# Designing a minibinder against a sea anemone caspase recruitment domain

The starting design is a helical minibinder of 90 residues, set against a caspase recruitment domain-containing protein from Nematostella vectensis.

Target sequence: MDRVLPDIVEDVIPGDMMPYLPCLTDDDKEQILCEEENRGSRRAAYLLVDRLKRRRNGMFDFIRALSKTGCHHVVARIDEEIQKQNYRQPQP

Starting binder: GEEAEEELEELLEELEELLEELAEDEEDDEELDMRVIMLYARLITFGARHGGGGSEIFRYYRRQLRYFEDFVQRRSERLERRREEEERAQ

Co-folded model of the target and the binder:
């Protein structure tokens, strides 16, 4: 995930994604939107991804929200990183 | 192309297998959840890369993708409601 964050922060505006992310609590959404207002979309996007990784279906919902907002190249970058991690994970 | 359709057939086979496993799994399973995320990202990326083909296999792909999204969301909601009901029944 960290290797794809530059693409995420440049093409994603967290406020636009909030309607598609019901997995986030109201508190999470408030903190992310506050971060966006006070520190900009780039910082808010890092916070958004951090909170989504803590949810069981968070990354699934993130990918769906990216697709719904037209950010398919971000999904492709995520897919690429997942496949790199999958090939690197030795199974004991 | 023929190569794209071959890749799509493999993806759809993986999807059908995963859906069967999810339908039989009544409890949380982190490994299955990771497989769901991995396959979903691959499916979305494939669709963006190859566009909206009009052939029967591409129409089947779009139908199965929508079903997959609905299934995962409904399963997650069902599992959370079941946990809440079990806690109240204690």
């Amino acid at each position: 995930m960290d290797r794809v964050l530059p693409d995420i922060v440049e093409d994603v505006i967290p406020g636009d994604m909030m309607p598609y992310l019901p997995c986030l609590t109201d508190d999470d959404k408030e903190q992310i939107l506050c971060e966006e207002e006070n520190r900009g979309s780039r910082r808010a996007a890092y916070l958004l991804v951090d909170r989504l990784k803590r949810r069981r279906n968070g990354m699934f919902d993130f990918i769906r929200a990216l697709s719904k907002t037209g950010c398919h190249h971000v999904v492709a970058r995520i897919d690429e990183e997942i496949q790199k991690q999958n090939y690197r994970q030795p199974q004991p | 192309g023929e190569e794209a359709e071959e890749e799509l057939e493999e993806l759809l086979e993986e999807l059908e297998e995963l859906l069967e496993e999810l339908a039989e799994d009544e409890e949380d399973d982190e490994e299955l959840d990771m497989r769901v995320i991995m396959l979903y990202a691959r499916l979305i990326t494939f669709g963006a890369r190859h566009g909206g083909g009009g052939s029967e296999i591409f129409r089947y792909y779009r139908r199965q993708l929508r079903y997959f999204e609905d299934f995962v969301q409904r399963r997650s909601e069902r599992l959370e409601r079941r946990r809440e009901e079990e806690e109240r029944a204690q």

The binder's second helix lies along the target's helices, touching Met59, Phe60, Ile63, Val75 and their neighbours. Its third helix also meets target Phe60 and hydrogen-bonds to Asn57, while binder Asp28 and Asp33 form salt bridges with target Arg56.

All structures and outcomes here are computer predictions, judged by a model's score for the interface. Each trial edits the parent, meaning the best design so far.

## Trial 1

Problem: Binder Ala41 rests on target Asp79, and binder Ala48 on target His72. What does Ala41Asn + Ala48Val do?

Solution: The variant is far inferior by the score and has no reliable placement. One or both larger side chains may fit poorly where the helix lies close to the target.

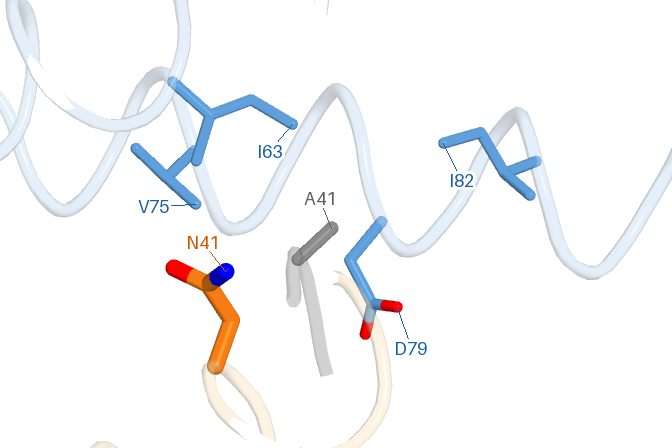
Ala41Asn, laid onto the parent's pose near target Ile63, Val75, Asp79 and Ile82, with the old side chain gray, the new one orange and target residues blue. Dashes in these pictures mark polar contacts in a single prediction; the description keeps to bonds found in a majority of the models.

## Trial 2

Problem: Binder Asp28, in a loop, pairs with target Arg56, and binder Ser76 hydrogen-bonds to target Asn57. How does Asp28Ser + Ser76Thr compare?

Solution: Predicted binding is essentially unchanged. Thr76 keeps the hydrogen bond and adds packing, while Ser28 only grazes Arg56, suggesting that the loop's salt bridge is dispensable.

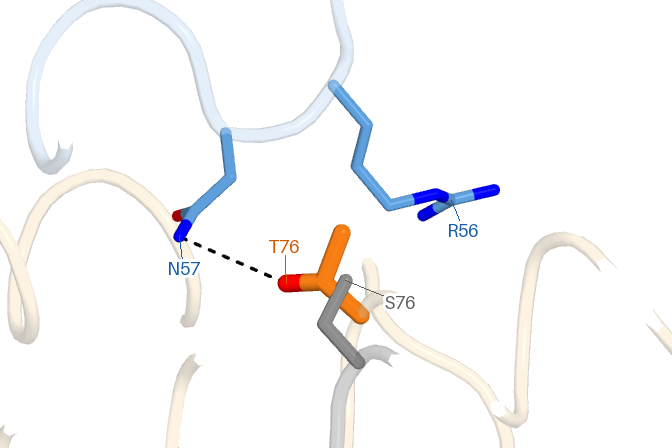
Ser76Thr beside target Arg56 and Asn57.

## Trial 3

Problem: Asp28Thr + Phe68Tyr changes that same salt-bridging residue and a ring lying against target Phe60. What follows?

Solution: The score stays about level. Thr28 leans on Arg56, Tyr68 still meets Phe60, and binder Glu69 gains contact with target Arg64. Keeping an aromatic ring probably preserves the packing.

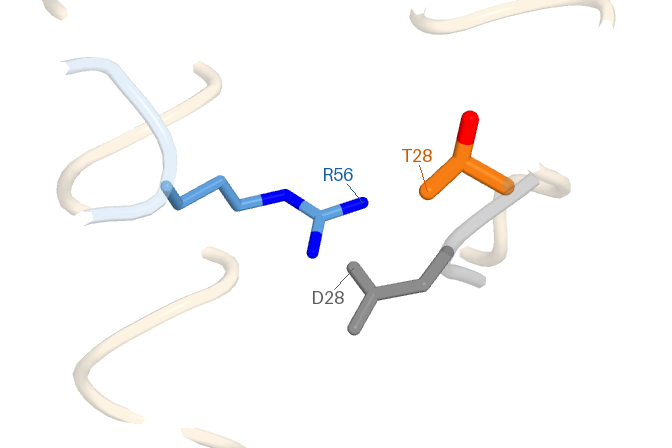
Asp28Thr near target Arg56, with the old binder laid onto the new pose.

## Trial 4

Problem: Binder Thr45 touches target Ala76, and binder Ser76 bonds to target Asn57. Binder Glu80 and Arg83 make no lasting contact. What comes of Thr45Val + Ser76Ala + Glu80Asp + Arg83Glu?

Solution: This variant is predicted to bind more tightly and becomes the parent. Val45 adds target Val75 to its contacts, and binder Ala76 trades the hydrogen bond for packing on Arg56 and Asn57. Asp80 and Glu83 both form salt bridges with Arg56, which binder Leu79 now touches too. Better nonpolar packing and charge matching may both help, though no edit is isolated.

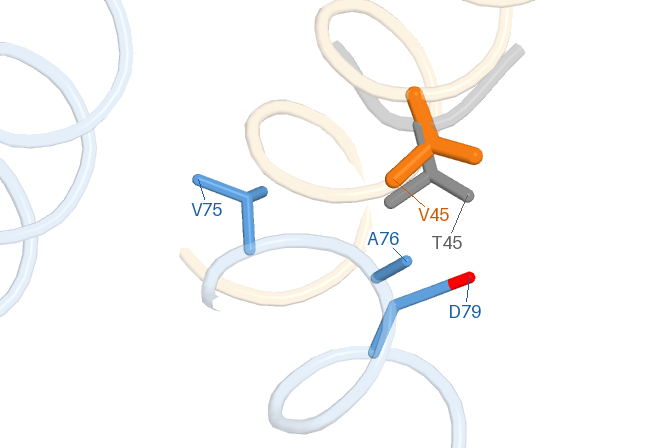
Thr45Val beside target Val75, Ala76 and Asp79.

## Trial 5

Problem: Binder Tyr40 covers target Phe60, Ile63 and Arg64. Binder Ala41, Val72 and Asp80 meet target Asp79, Phe60 and Arg56, respectively. How does Tyr40Leu + Ala41Tyr + Val72Trp + Asp80Trp fare?

Solution: It is predicted to impair binding severely, leaving the docking uncertain. Three bulky rings may crowd the interface, while leucine lacks tyrosine's broad face.

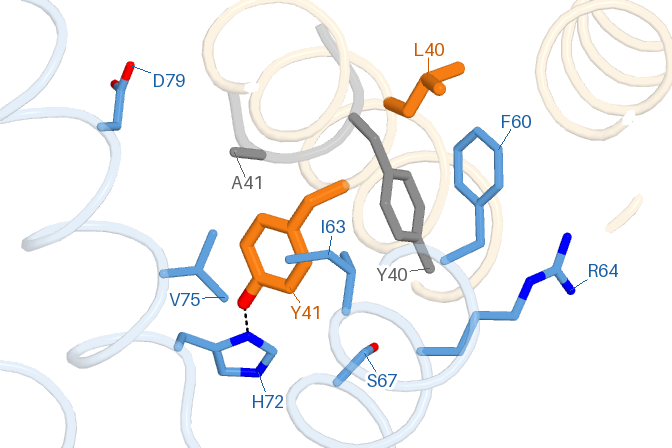
Ala41Tyr and Tyr40Leu near target Phe60, Ile63, Arg64, Val75 and Asp79.

## Trial 6

Problem: Tyr40Phe + Val45Ile removes a hydroxyl from the ring on target Phe60, Ile63 and Arg64, and enlarges the side chain on target Val75 and Ala76. What is the effect?

Solution: The variant is predicted to bind more weakly. Both positions keep their partners and Ile45 also reaches target Asp79, so the contacts do not explain the loss.

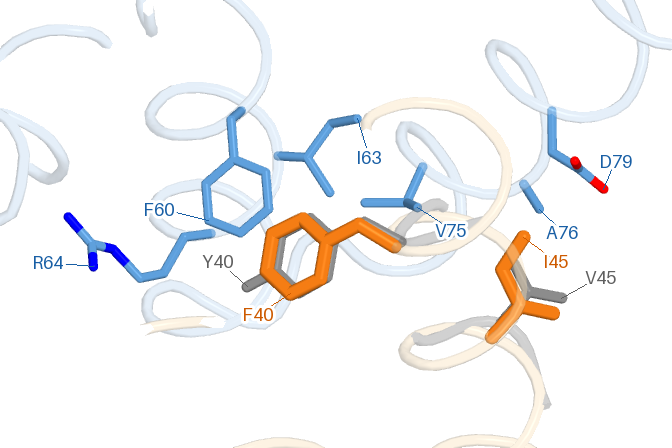
Tyr40Phe and Val45Ile with target Phe60, Ile63, Arg64, Val75, Ala76 and Asp79.

## Trial 7

Problem: Binder Asp28 and Asp80 pair with target Arg56. Binder Met38 touches target Ile82 and Asn86, and binder Ile44 touches target Ser67 and Val75. What about Asp28Pro + Met38Glu + Ile44Val + Asp80Ala?

Solution: Little changes by the score. Pro28 and Ala80 hardly reach Arg56, Glu38 retains only Ile82, and Val44 keeps both partners. Binder Glu83 may supply enough negative charge here.

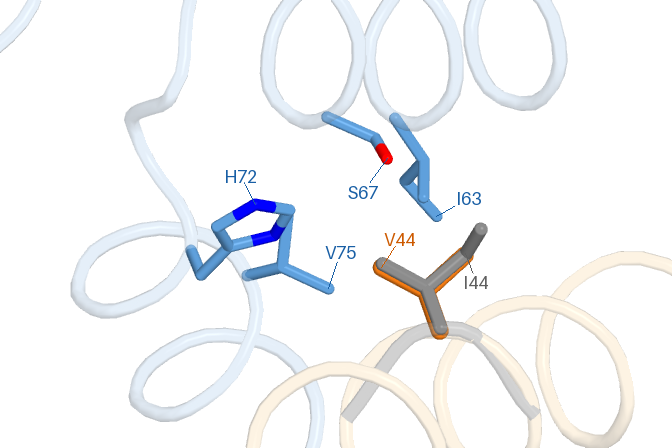
Ile44Val among target Ile63, Ser67, His72 and Val75.

## Trial 8

Problem: Binder Ile44 sits on target Ser67 and Val75, and binder Ala48 on His72. Binder Glu69 meets target Phe60 and Arg64, and binder Asp80 meets Arg56. How does Ile44Ser + Ala48Ser + Glu69Pro + Asp80Tyr perform?

Solution: Predicted binding is much weaker, and no dependable pose emerges. The serines give up nonpolar packing, and proline may distort the third helix.

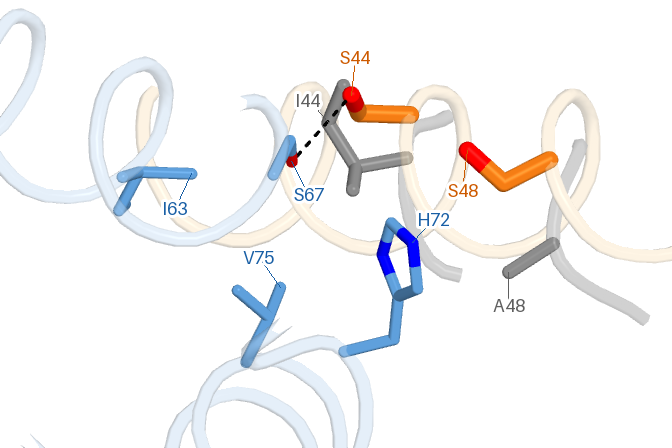
Ile44Ser and Ala48Ser near target Ile63, Ser67, His72 and Val75.

## Trial 9

Problem: Binder Ile44 contacts target Ser67 and Val75. Binder Leu79 lies against target Arg56 and hydrogen-bonds to it through the backbone. What does Ile44Val + Leu79Pro do?

Solution: The pair is inferior by the score. Val44 holds its contacts, but Pro79 leaves the target, Glu83 loses its salt bridge, and binder Arg75 comes near the like-charged Arg56. Since Val44 is tolerated in trial 7, helix disruption by proline is the likelier cause.

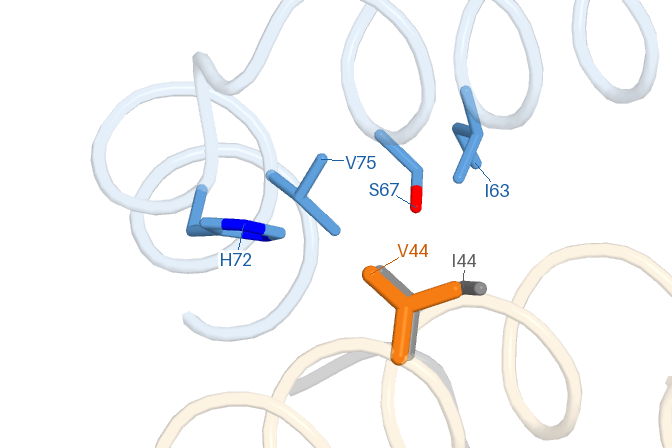
Ile44Val with target Ile63, Ser67, His72 and Val75.

## Trial 10

Problem: Asp28Glu + Asp80Glu lengthens two acids that pair with target Arg56. Does the extra reach matter?

Solution: Predicted binding holds roughly steady. Both glutamates form the salt bridges, so Arg56 seems to accept either length.

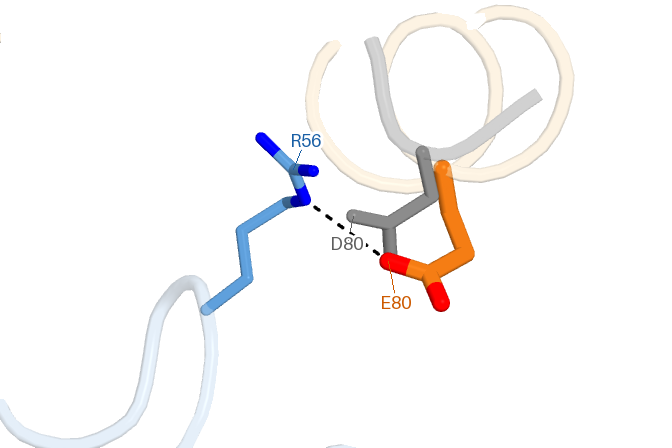
Asp80Glu beside target Arg56.

## Trial 11

Problem: Binder Asp28 pairs with target Arg56, while binder Glu6, Gln64 and Arg82 have no stable target contact. What results from Glu6Arg + Asp28Pro + Gln64Ala + Arg82Leu?

Solution: The variant scores about the same as the parent. Pro28 merely brushes Arg56, and the other three stay out of the interface, which probably explains the tolerance.

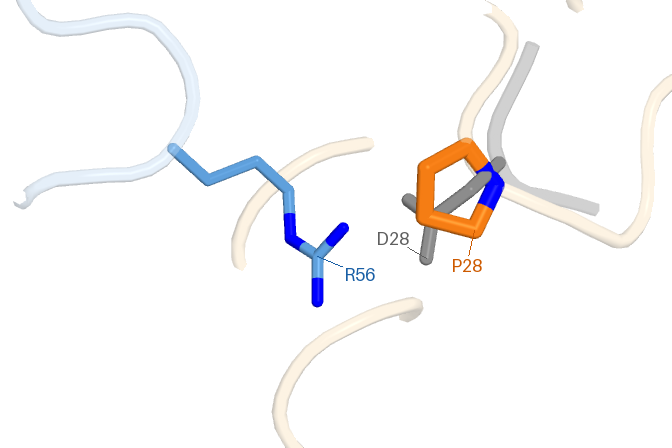
Asp28Pro near target Arg56.

## Trial 12

Problem: Binder Ala41 touches target Asp79, and binder Asp80 pairs with target Arg56. How does Ala41Thr + Asp80Ala compare?

Solution: It is far inferior by the score, with no trustworthy pose. Ala80 is tolerated in trial 7, so the cause may be Thr41 in this setting or the two edits together.

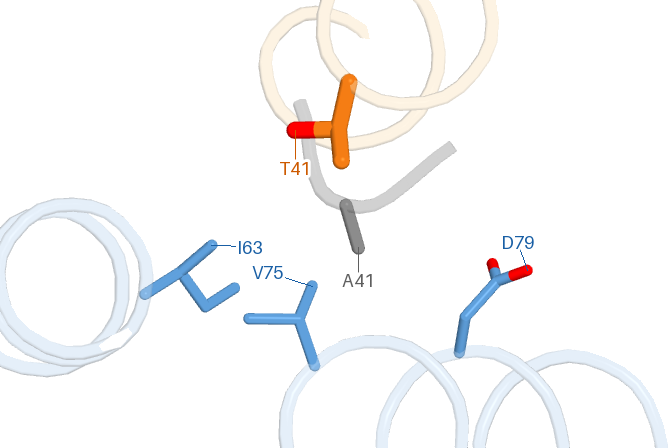
Ala41Thr, laid onto the parent's pose near target Ile63, Val75 and Asp79.

## Trial 13

Problem: Binder Ile37 rests on target Met59, a helical turn from Ala41 on target Asp79. What does Ile37Thr + Ala41Thr do?

Solution: The pair is predicted to improve binding and is carried forward. Thr37 keeps Met59, Thr41 touches both Asp79 and target Ile82, and Val45 gains Asp79. Binder Glu69 loses target Phe60, and binder Ala76 loses Asn57. The contrast with trial 12 suggests that Thr41 depends on context, perhaps needing a smaller residue at 37 or an intact Asp80.

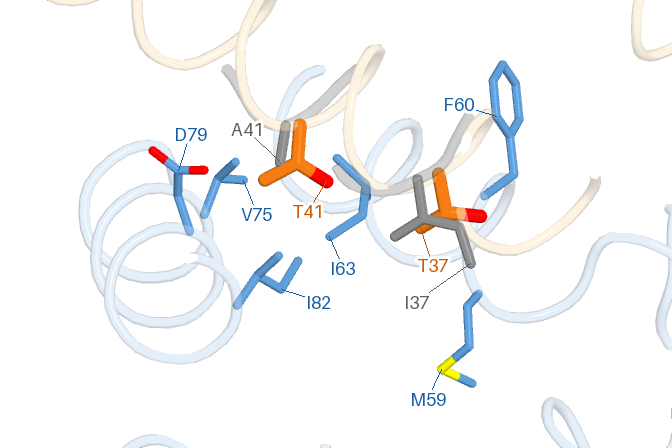
Ala41Thr and Ile37Thr with target Met59, Phe60, Ile63, Val75, Asp79 and Ile82.

## Trial 14

Problem: Binder Thr37 meets target Met59, binder Glu69 meets target Arg64, and binder Leu79 and Asp80 engage target Arg56. What follows from Thr37Val + Glu69Leu + Leu79Val + Asp80Tyr?

Solution: The variant is predicted to bind far more weakly. Val37 and Leu69 now touch Phe60, which binder Phe68 loses, while Val79 stays on Arg56. Tyr80 abandons the salt bridge, lying on target Pro22, Cys23 and Asn57 and hydrogen-bonding to Asp61. Binder Ala76 regains Asn57. The new contacts apparently do not make up for the disturbed ones.

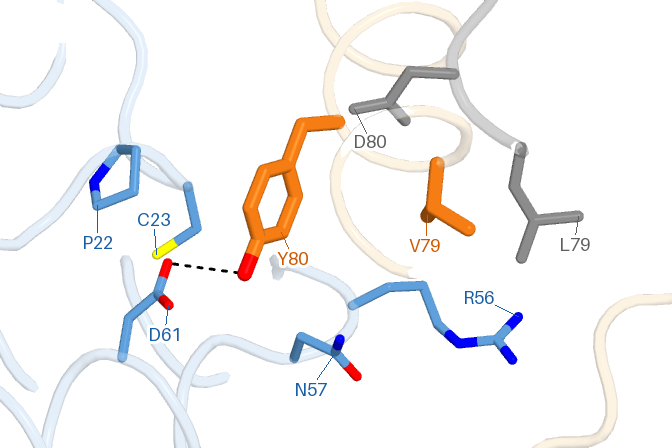
Asp80Tyr and Leu79Val near target Pro22, Cys23, Arg56, Asn57 and Asp61, with the old binder laid onto the new pose.

## Trial 15

Problem: Binder Arg42 skims target Asp79 and Gln83, and binder Ile44 lies on target Ser67 and Val75. How does Arg42Met + Ile44Phe fare?

Solution: The score marks it as greatly inferior. Met42 remains marginal and Phe44 adds target His72, but Val45 loses target Ala76 and Asp80 stops packing on Arg56. The ring may shift the binder, and losing a positive charge near Asp79 could also contribute.

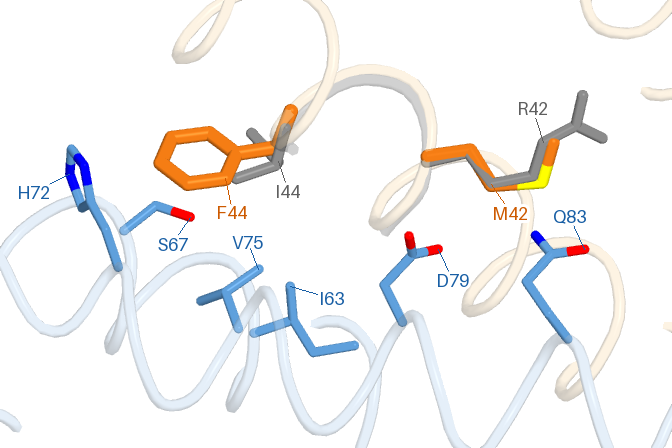
Ile44Phe and Arg42Met near target Ser67, His72, Val75, Asp79 and Gln83.

## Trial 16

Problem: Binder Asp28 pairs with target Arg56, and Arg42 grazes target Asp79 and Gln83. Binder Ile44 contacts target Ser67 and Val75, and Phe68 contacts target Phe60. What comes of Asp28Leu + Arg42Lys + Ile44Lys + Phe68Met?

Solution: These edits are predicted to impair binding sharply, and the binder finds no convincing position. Lys44 is a plausible cause because it puts a charge against nonpolar Val75, though losing the ring at 68 may matter too.

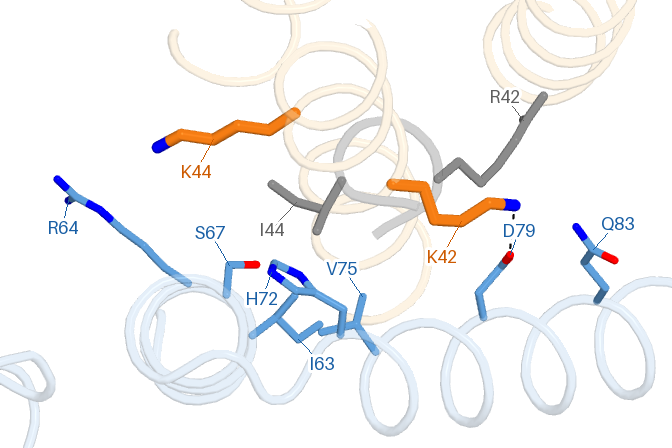
Ile44Lys and Arg42Lys near target Ile63, Ser67, Val75, Asp79 and Gln83.

## Trial 17

Problem: Binder Asp28 forms its salt bridge with target Arg56, while binder Met34 has no persistent target contact. What does Asp28Pro + Met34Arg do?

Solution: The variant is superior by the score and replaces the parent. Pro28 scarcely meets Arg56 and Arg34 makes no regular contact, so the interface contacts offer no explanation. Earlier variants with Pro28 show no gain, which may point to Arg34 or to the changed parent.

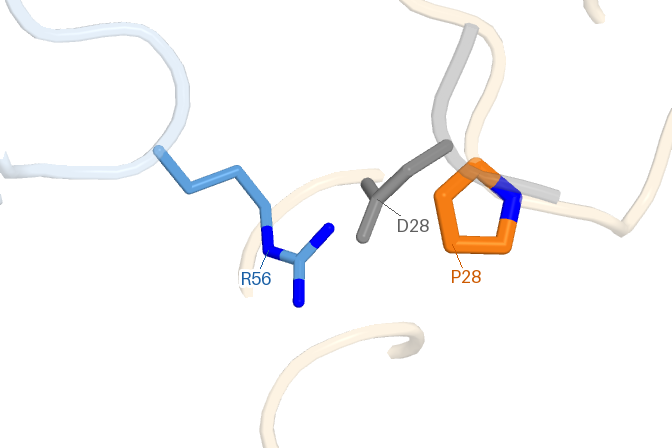
Asp28Pro beside target Arg56.

## The best design and what the target wants

The best design comes from trial 17 and keeps the edits of trials 4 and 13. It is far superior to the start by the score, with a confidently predicted interface.

Final binder: GEEAEEELEELLEELEELLEELAEDEEPDEELDRRVTMLYTRLIVFGARHGGGGSEIFRYYRRQLRYFEDFVQRRAERLDRREEEEERAQ

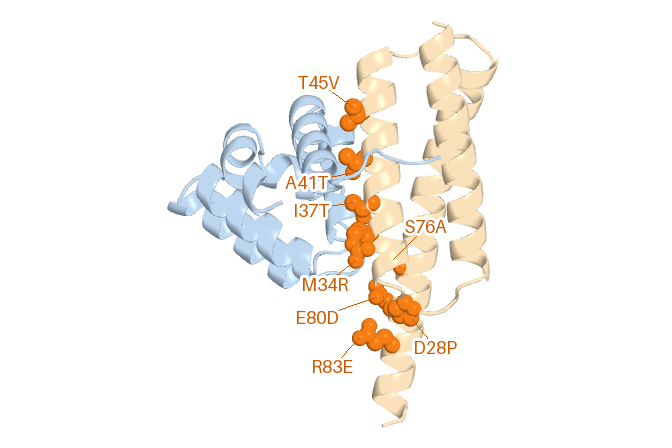
The whole final complex, with the target pale blue, the binder pale orange and side chains that differ from the start as orange spheres.

The predictions favor a closely fitting second helix. Binder Tyr40 covers target Phe60, Ile63 and Arg64, with binder Val36, Phe68 and Val72 also gathered on Phe60. Position 44 suits isoleucine or valine against target Ser67 and Val75, beside compact Val45 and Ala48. Threonines at 37 and 41 are favored as a pair, meeting target Met59, Asp79 and Ile82.

At target Arg56, the predictions favor binder Leu79 for packing and acids at 80 and 83, while the loop's acid at 28 is expendable.

Although most were tested only alongside other edits, the changes to avoid appear to be prolines in the third helix, large rings at 41 or 80, and polar, charged or aromatic side chains at 44.